# Editing a nanobody against a DUF4258 protein

The target is a DUF4258 domain-containing protein from Gemmatimonadota.

Target sequence: MGFSEAKRVVVAALRKGNFEHEARETLAEKNLLAVGDVDASEVAGLVLKTRSEDYGESPHHWDQSVVVHTFTPTVREERWYIKVYFVETDGEDRKAMFISVHRAGD

Starting nanobody, numbered sequentially like the target: QVQLVESGGGLVQAGGSLRLSCAASRSTVRFIQWGWYRQAPGKQRELVADILGSSMTDYADSVKGRFTIARDNAKNTAYLQMNSLKPEDTAVYYCNATPYDDSGTELWGQGTQVTVSS

Predicted structure:
């Protein structure tokens, strides 16, 4: 999927509210979006500020056929980690599944 | 295409206040980010204040405690309240904004002059 397309799909999913969160024991420390410490528009802004050199793709730990998209922008001198993958739903829009939304050291 | 129009600039004495406004030309476009920048003659444009999403704000150190950024989504407008103005705040102030349209392309206004006399 490449950087430009991944950015477009994540931002569209956030704008439409078409996203969920991976279940984790440490959700409050690792996913600030899930616990409401940042909102969807803030996460979309962080993704949009990500440079192509701060984007990566990796296989998902639990299912290596699933691509995890990682955005690591630096905003206000803080590095962010945003990890997300996509699942198909009943429509053509893909749901975004957030694994991580946190600052460095979180 | 959406255009940003700044207003509220002018001449003010040191210690005074001004409120800048930046209005978007189309009411149906949503923005995820608004920002205010300034440029004094012979200097680089610098960030003054930024708001990302609903509440993630940032300020230049030189304006913290004196300036406040706000947004009004119903009016598609951003504001910069500038208090305790100093002569060193004299600059052209530009607003920018990032539409919620997947592209990440920032829009810029044409600027409004703020002049603070001593």
């Amino acid at each position: 999927m490449g950087f430009s397309e991944a950015k477009r799909v994540v931002v569209a999913a956030l704008r439409k509210g078409n996203f969920e969160h991976e279940a984790r024991e440490t959700l409050a420390e690792k996913n600030l979006l899930a616990v409401g410490d940042v909102d969807a528009s803030e996460v979309a802004g962080l993704v949009l500020k990500t440079r192509s050199e701060d984007y990566g793709e990796s296989p998902h730990h639990w299912d290596q056929s699933v691509v995890v998209h990682t955005f690591t922008p630096t905003v206000r001198e803080e590095r962010w980690y945003i990890k997300v993958y996509f699942v198909e739903t009943d429509g053509e829009d893909r749901k975004a599944m957030f694994i991580s939304v946190h600052r460095a050291g979180d | 295409q959406v255009q940003l129009v700044e207003s509220g600039g002018g001449l003010v004495q040191a210690g005074g206040s001004l409120r800048l406004s930046c209005a978007a030309s189309r009411s149906t476009v949503r923005f995820i980010q608004w920002g205010w920048y300034r440029q004094a003659p012979g200097k680089q444009r610098e960030l003054v204040a930024d708001i990302l999403g609903s509440s993630m704000t940032d300020y230049a150190d030189s304006v913290k405690g004196r300036f406040t950024i706000a947004r009004d989504n119903a009016k598609n407008t951003a504001y910069l309240q500038m208090n305790s103005l100093k002569p060193e705040d004299t600059a052209v102030y530009y607003c920018n904004a990032t539409p919620y349209d997947d592209s990440g392309t920032e829009l810029w206004g044409q600027g409004t002059q703020v002049t603070v006399s001593s």

All structures here, and all verdicts on whether an edit strengthens, weakens or preserves binding, are computed rather than measured.

## 1. L52F

The starting nanobody is our first template. Its L52, in CDR2, packs against target G45, L46 and K49. Would one anticipate weaker binding with L52F?

Prediction: Yes, weaker binding is anticipated. The variant cannot be placed confidently. An aromatic ring may be too bulky for this spot against the target helix.

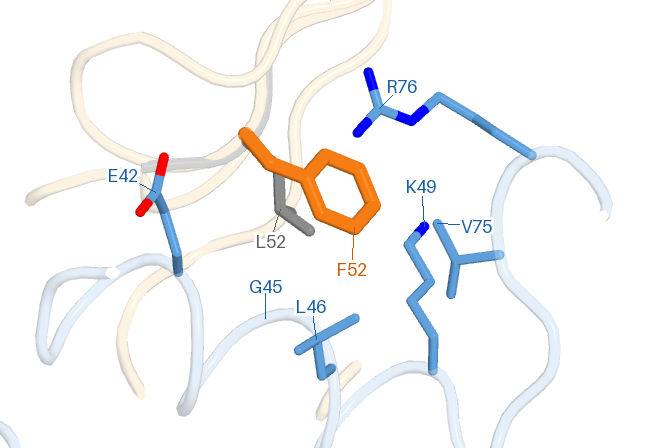
L52F near target G45, L46 and K49, with the old side chain gray, the new one orange and target residues blue. Only one of the repeated predictions is pictured each time, with dashes for its possible hydrogen bonds; the discussion ignores those that don't recur across predictions.

## 2. M56N + D102P

M56 in CDR2 packs on target E42, R76 and W80, its backbone hydrogen bonding to the first two. D102 in CDR3 touches target R8 and forms a salt bridge with R15. Can M56N + D102P be regarded as beneficial?

Prediction: No, the pair is detrimental. No reliable pose emerges, and either edit could be responsible.

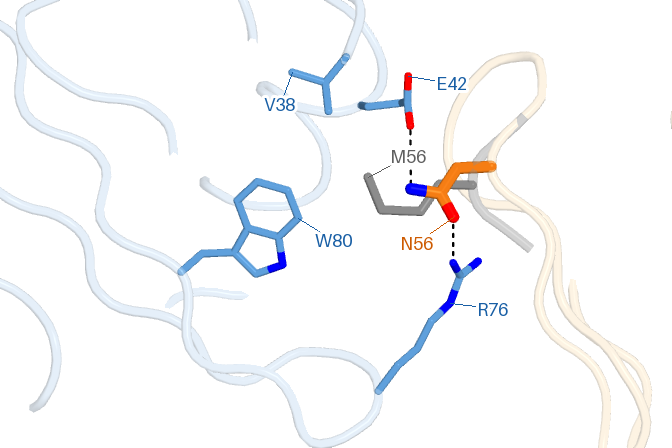
M56N near target E42, R76 and W80.

## 3. G53K

G53 in CDR2 only grazes target D39, S41 and E42. Is the G53K variant a tighter or a looser binder than the template?

Prediction: Much looser. Its placement is uncertain. Nearby acids might seem to invite lysine, but there may be no room for a side chain.

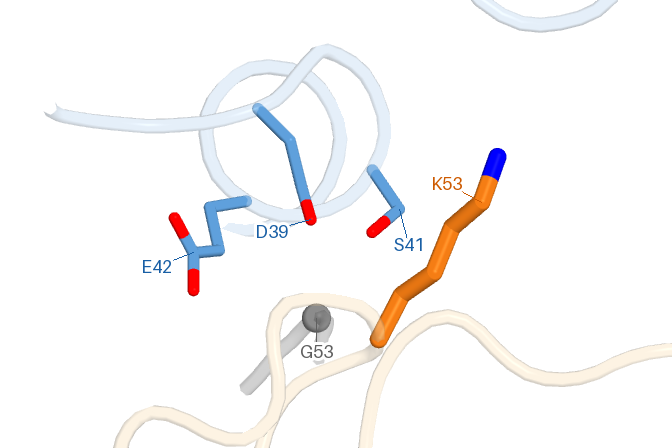
G53K overlaid on the template's pose, near target D39, S41 and E42.

## 4. D58W + E106D

D58 in CDR2 rests against target R76, while E106 in CDR3 makes no lasting contact. Would one expect D58W + E106D to weaken binding?

Prediction: No, one would expect better binding, and this design becomes the template. W58 packs on target R76, and D106 stays free. Binder I32 gains target G45, Q33 hydrogen bonds to target K49, and framework L47 reaches target R76. Binder T57 loses its bond to R76, and Y100 its packing on target S41 and A44. Tryptophan offers arginine a broad aromatic face, a plausible explanation, though neither edit is tested alone.

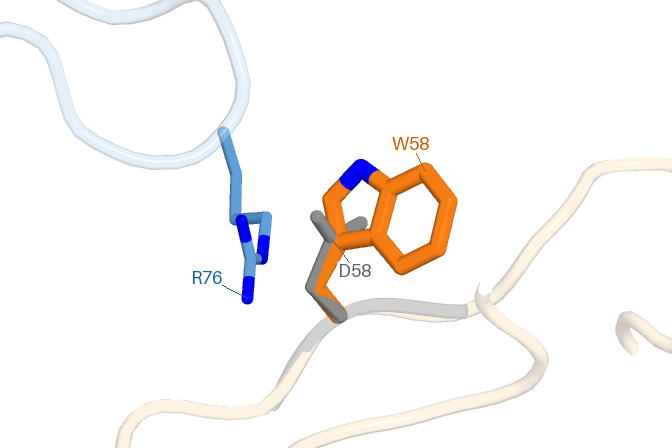
D58W beside target R76.

## 5. L52I + S54V

Binder L52 lies on target G45, L46 and K49. S54, also in CDR2, hydrogen bonds to target D39 and, through a backbone bond, to S41. Does L52I + S54V help engage the target?

Prediction: No, it is strongly detrimental. No convincing complex forms. Both replacements branch near the backbone, and valine lacks serine's hydroxyl, so either could spoil the fit.

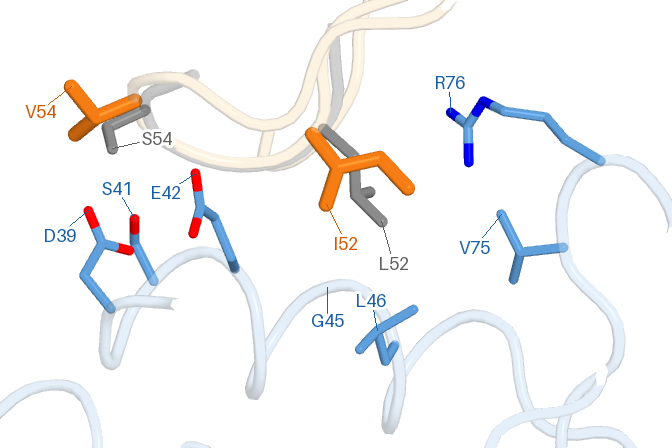
L52I + S54V near target D39, S41, E42, G45 and L46.

## 6. L52F + D101G

Binder L52 covers the same helical patch, and D101 in CDR3 just brushes target L48. Does L52F + D101G bind more tightly or more loosely?

Prediction: Far more loosely. The pose is again unresolved. L52F was unfavorable alone, and glycine may add unwanted flexibility, but its share is unknown.

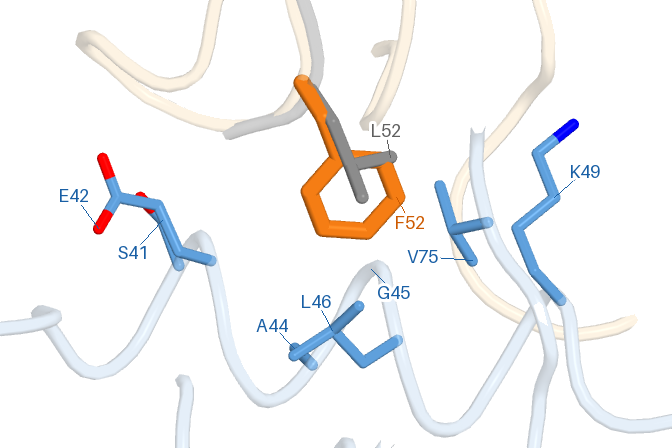
L52F overlaid on the template's pose, near target G45, L46 and K49.

## 7. Y100W + D102W

In CDR3, Y100 packs on target R15, and D102 now forms salt bridges with target K7 and R8. Should Y100W + D102W bind less well than the template?

Prediction: Yes, weaker binding is expected. W100 spreads over target V11, L14, R15, S41 and A44, and W102 over K7, R8 and L48. However, the salt bridges vanish, binder Q33 loses its bond to target K49, and binder L47 and D50 stop packing on target R76. The added bulk may disturb the fit elsewhere.

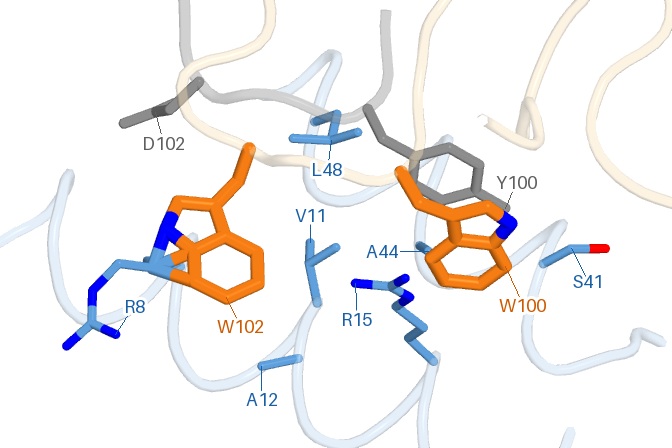
Y100W + D102W near target R8, V11, R15, S41, A44 and L48.

## 8. D102P

Binder D102 pairs with the positive charges of target K7 and R8. Can D102P alone be considered beneficial?

Prediction: Yes, it is beneficial, and it joins the template. P102 packs on target K7 and L48, while binder D50 loses its packing on target R76. Exposed salt bridges are often worth little, and a compact ring that stiffens CDR3 may more than repay their loss.

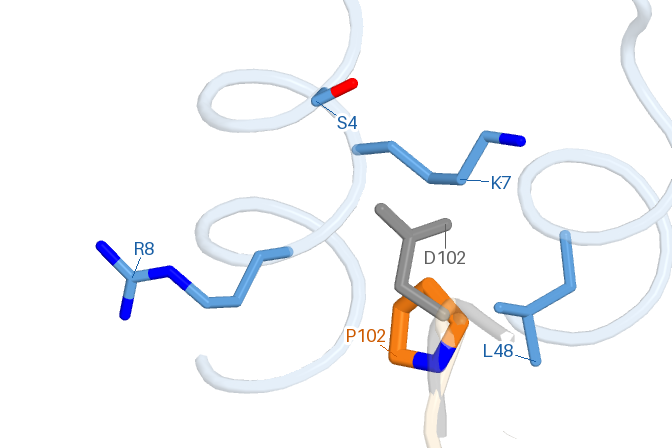
D102P near target K7, R8 and L48.

## 9. M56N + D106Q

Binder M56 now packs on target E42, L46 and W80, with a backbone bond to E42. Binder D106 has no stable partner. Is M56N + D106Q tighter or looser than the template?

Prediction: Looser. N56 hydrogen bonds to target R76 and Q106 to target K49, but the nanobody shifts. Binder I32 leaves target A44 and G45, and binder L52 trades G45 for E42. The new polar bonds apparently cannot replace the lost packing.

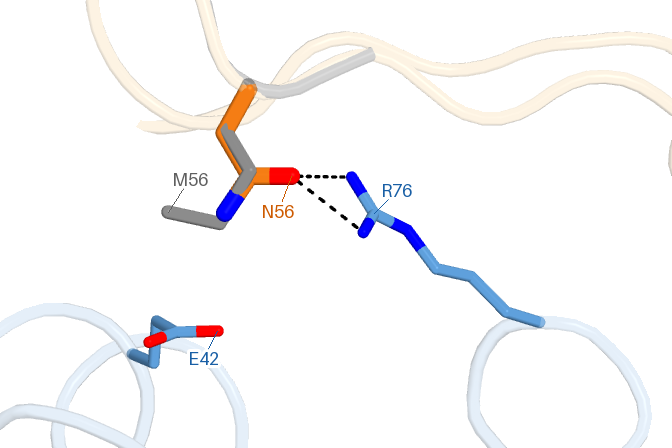
M56N near target E42 and R76, with the old binder overlaid on the new pose.

## 10. D50W + G53N

In CDR2, D50 forms a salt bridge with target R76, and G53 skims target S41 and E42. Would one anticipate poorer binding from D50W + G53N?

Prediction: Yes, far poorer. No dependable pose is found. Losing the charge pair, crowding position 53, or both could explain it.

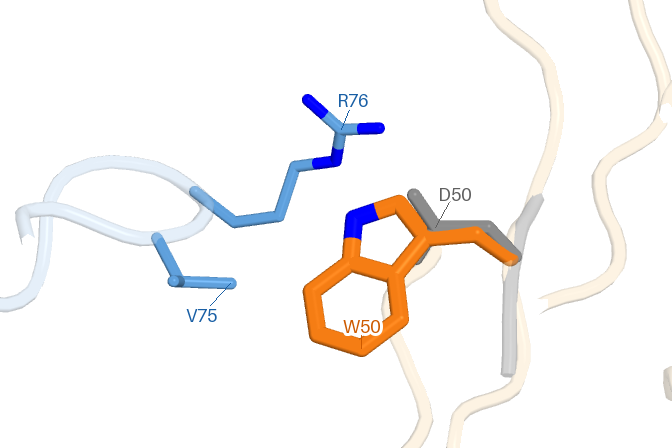
D50W overlaid on the template's pose, near target V75 and R76.

## 11. Y100F

Binder Y100 leans on target R15. Is Y100F, which removes only a hydroxyl, good for binding?

Prediction: No, it is very detrimental. F100 still packs on R15, and binder I32 even gains target S41. The contacts do not explain the drop.

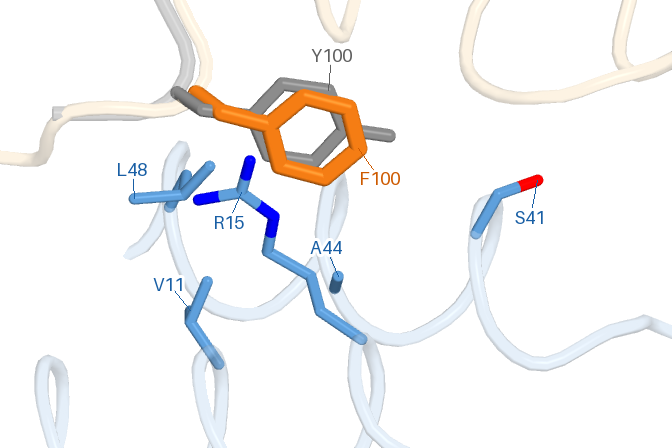
Y100F near target V11, R15, S41, A44 and L48.

## 12. M56N

Binder M56 sits against target E42, L46 and W80. Does M56N by itself make a tighter or a looser binder?

Prediction: Looser. N56 hydrogen bonds to target E42 and R76, but the pose shifts as in design 9, with binder I32 leaving target A44 and G45 and binder L52 leaving G45. This edit suffices for the shift, suggesting that methionine's long nonpolar side chain anchors CDR2.

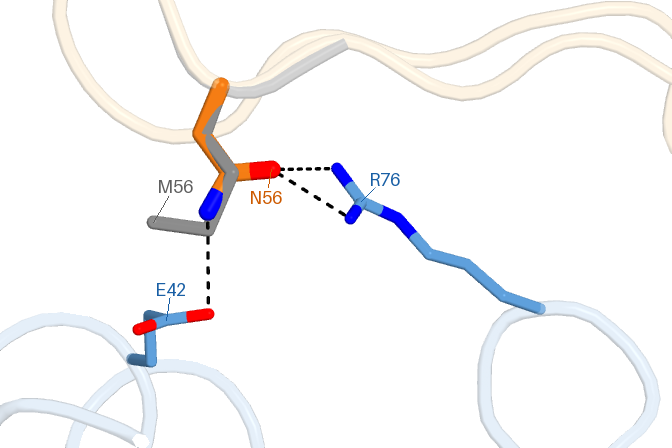
M56N beside target E42 and R76, with the old binder laid onto the new pose.

## 13. S54L

Binder S54 hydrogen bonds to target D39 and S41. Would one expect the S54L variant to bind less well?

Prediction: Yes, much less well. L54 keeps the backbone bond to S41 but cannot bond to D39, and binder S55 loses its backbone bond to target E42. Binder P102 gains target R8. A greasy side chain probably suits this acidic patch poorly.

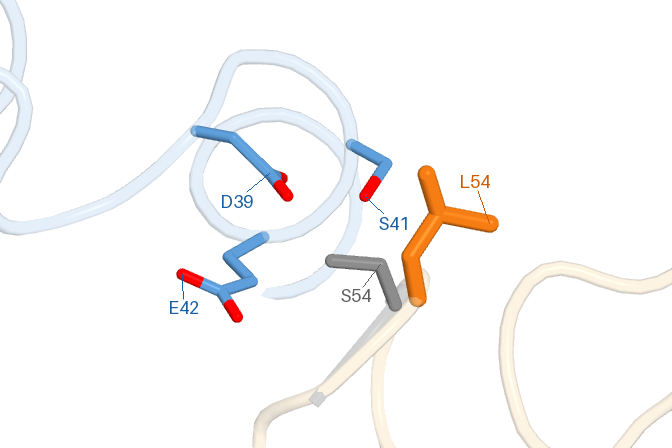
S54L near target D39, S41 and E42.

## 14. S54H + Y100I

Binder S54 engages target D39 and S41, while binder Y100 touches target R15. Can S54H + Y100I be regarded as helpful?

Prediction: No, it is harmful. H54 retains only the backbone bond to S41, and I100 still packs on R15. The missing D39 bond may matter, although the two effects cannot be separated.

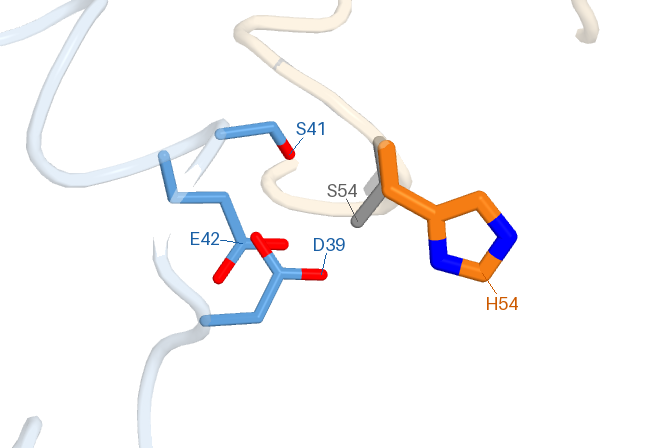
S54H near target D39, S41 and E42.

## 15. G53N

Binder G53 makes only glancing contact with target S41 and E42. Does G53N alone tighten or loosen binding?

Prediction: It loosens binding greatly. The nanobody has no trustworthy placement. Even a modest polar side chain seems unwelcome here, which could account for design 10 without D50W.

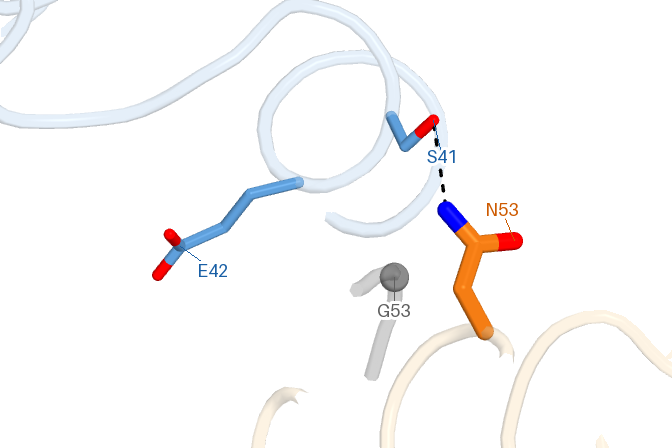
G53N overlaid on the template's pose, near target S41 and E42.

## 16. S55A + Y100H

S55 in CDR2 makes both side-chain and backbone hydrogen bonds with target E42, and binder Y100 rests on target R15. Is weaker binding to be anticipated for S55A + Y100H?

Prediction: Yes, much weaker. A55 keeps only the backbone bond, while H100 still meets R15. The lost serine hydroxyl is one candidate cause, and the loss of tyrosine is another.

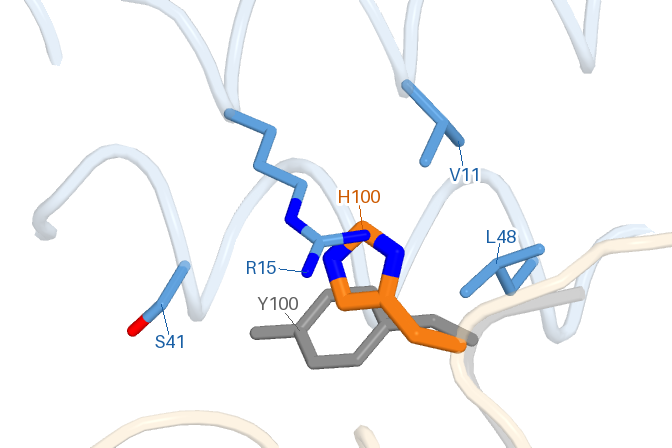
Y100H near target V11, R15, S41 and L48.

## 17. G53M

Binder G53 lies at the edge of target S41 and E42. Does the flexible side chain of G53M benefit binding?

Prediction: No, it is severely detrimental. The pose is once more in doubt. Charged, polar and nonpolar replacements all fare badly, suggesting a need for glycine's small size or backbone freedom.

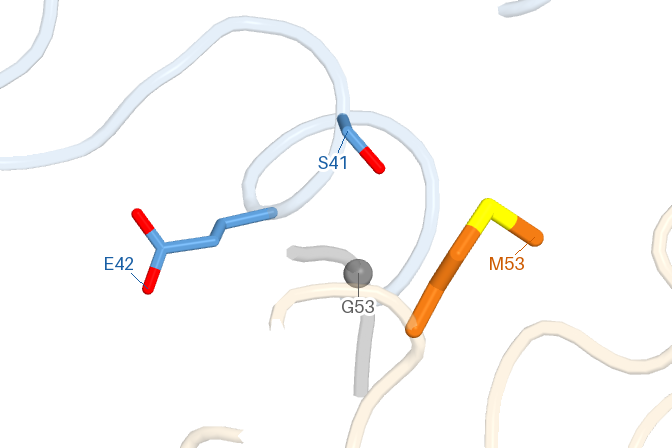
G53M overlaid on the template's pose, near target S41 and E42.

## 18. R30D

R30 in CDR1 has no persistent contact with the target. Is the R30D variant a tighter or a looser binder?

Prediction: Tighter, and it becomes the template. D30 forms a salt bridge with target R15. The charge reversal likely turns a possible repulsion into an attraction.

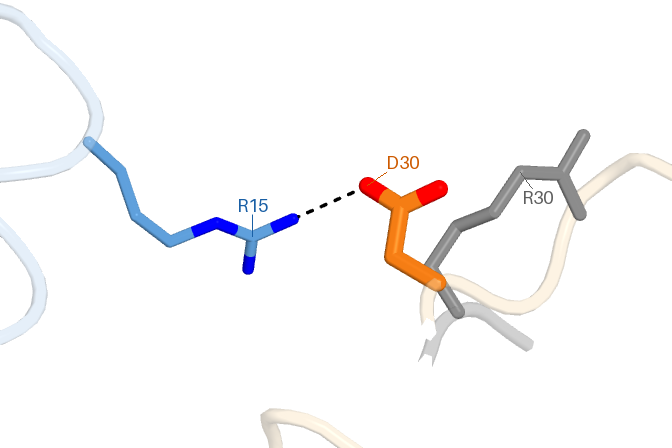
R30D beside target R15.

## 19. Y100F

Binder Y100 packs on target R15, which now also pairs with binder D30. Would one expect Y100F to weaken binding in this setting?

Prediction: Yes, weaker binding is expected. F100 preserves the R15 contact, so the contacts again offer no reason. The hydroxyl seems to matter, although no steady bond to the target is seen for it.

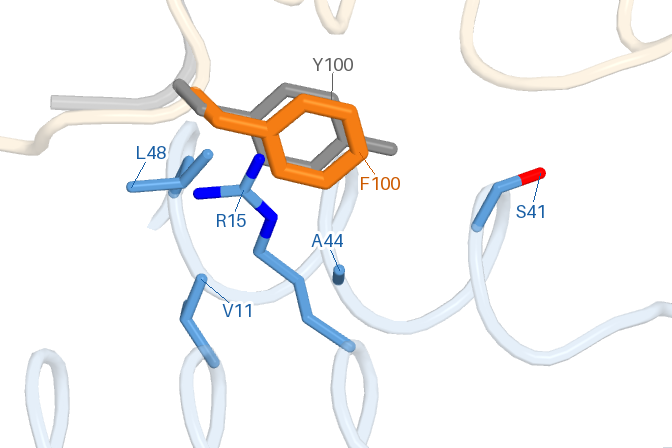
Y100F among target V11, R15, S41, A44 and L48.

## What the predictions favor

The best is design 18, carrying R30D + D58W + D102P + E106D. It is predicted to bind far better than the start, with moderate confidence in the modelled interface.

Final sequence: QVQLVESGGGLVQAGGSLRLSCAASRSTVDFIQWGWYRQAPGKQRELVADILGSSMTWYADSVKGRFTIARDNAKNTAYLQMNSLKPEDTAVYYCNATPYDPSGTDLWGQGTQVTVSS

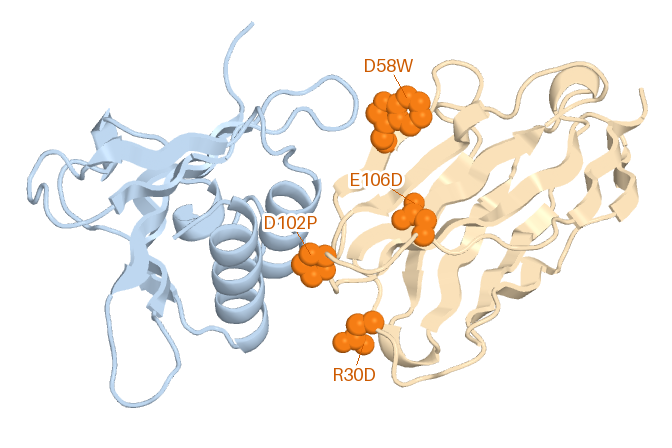
The final complex, with the target pale blue, the binder pale orange and the changed side chains as orange spheres.

The predictions favor nonpolar packing along the target helix and beside it: binder I32 on target A44, G45 and L48, binder L52 on G45, L46 and K49, and binder M56 on E42, L46 and W80. Binder Q33 adds a hydrogen bond to target K49.

Target D39, S41 and E42 appear to want small residues, with glycine at binder position 53 and hydrogen-bonding serines at 54 and 55. Target R76 is met by the charge of binder D50 and the packing of L47 and W58, although these are not tested singly. Target R15 favors an acid at binder position 30 and tyrosine at 100, while proline at 102 suits target K7 and L48.

The predictions argue against any side chain at binder position 53, an aromatic ring at 52, bulk at 54, asparagine at 56 and replacing Y100. They also caution against adding contacts at the cost of the existing fit.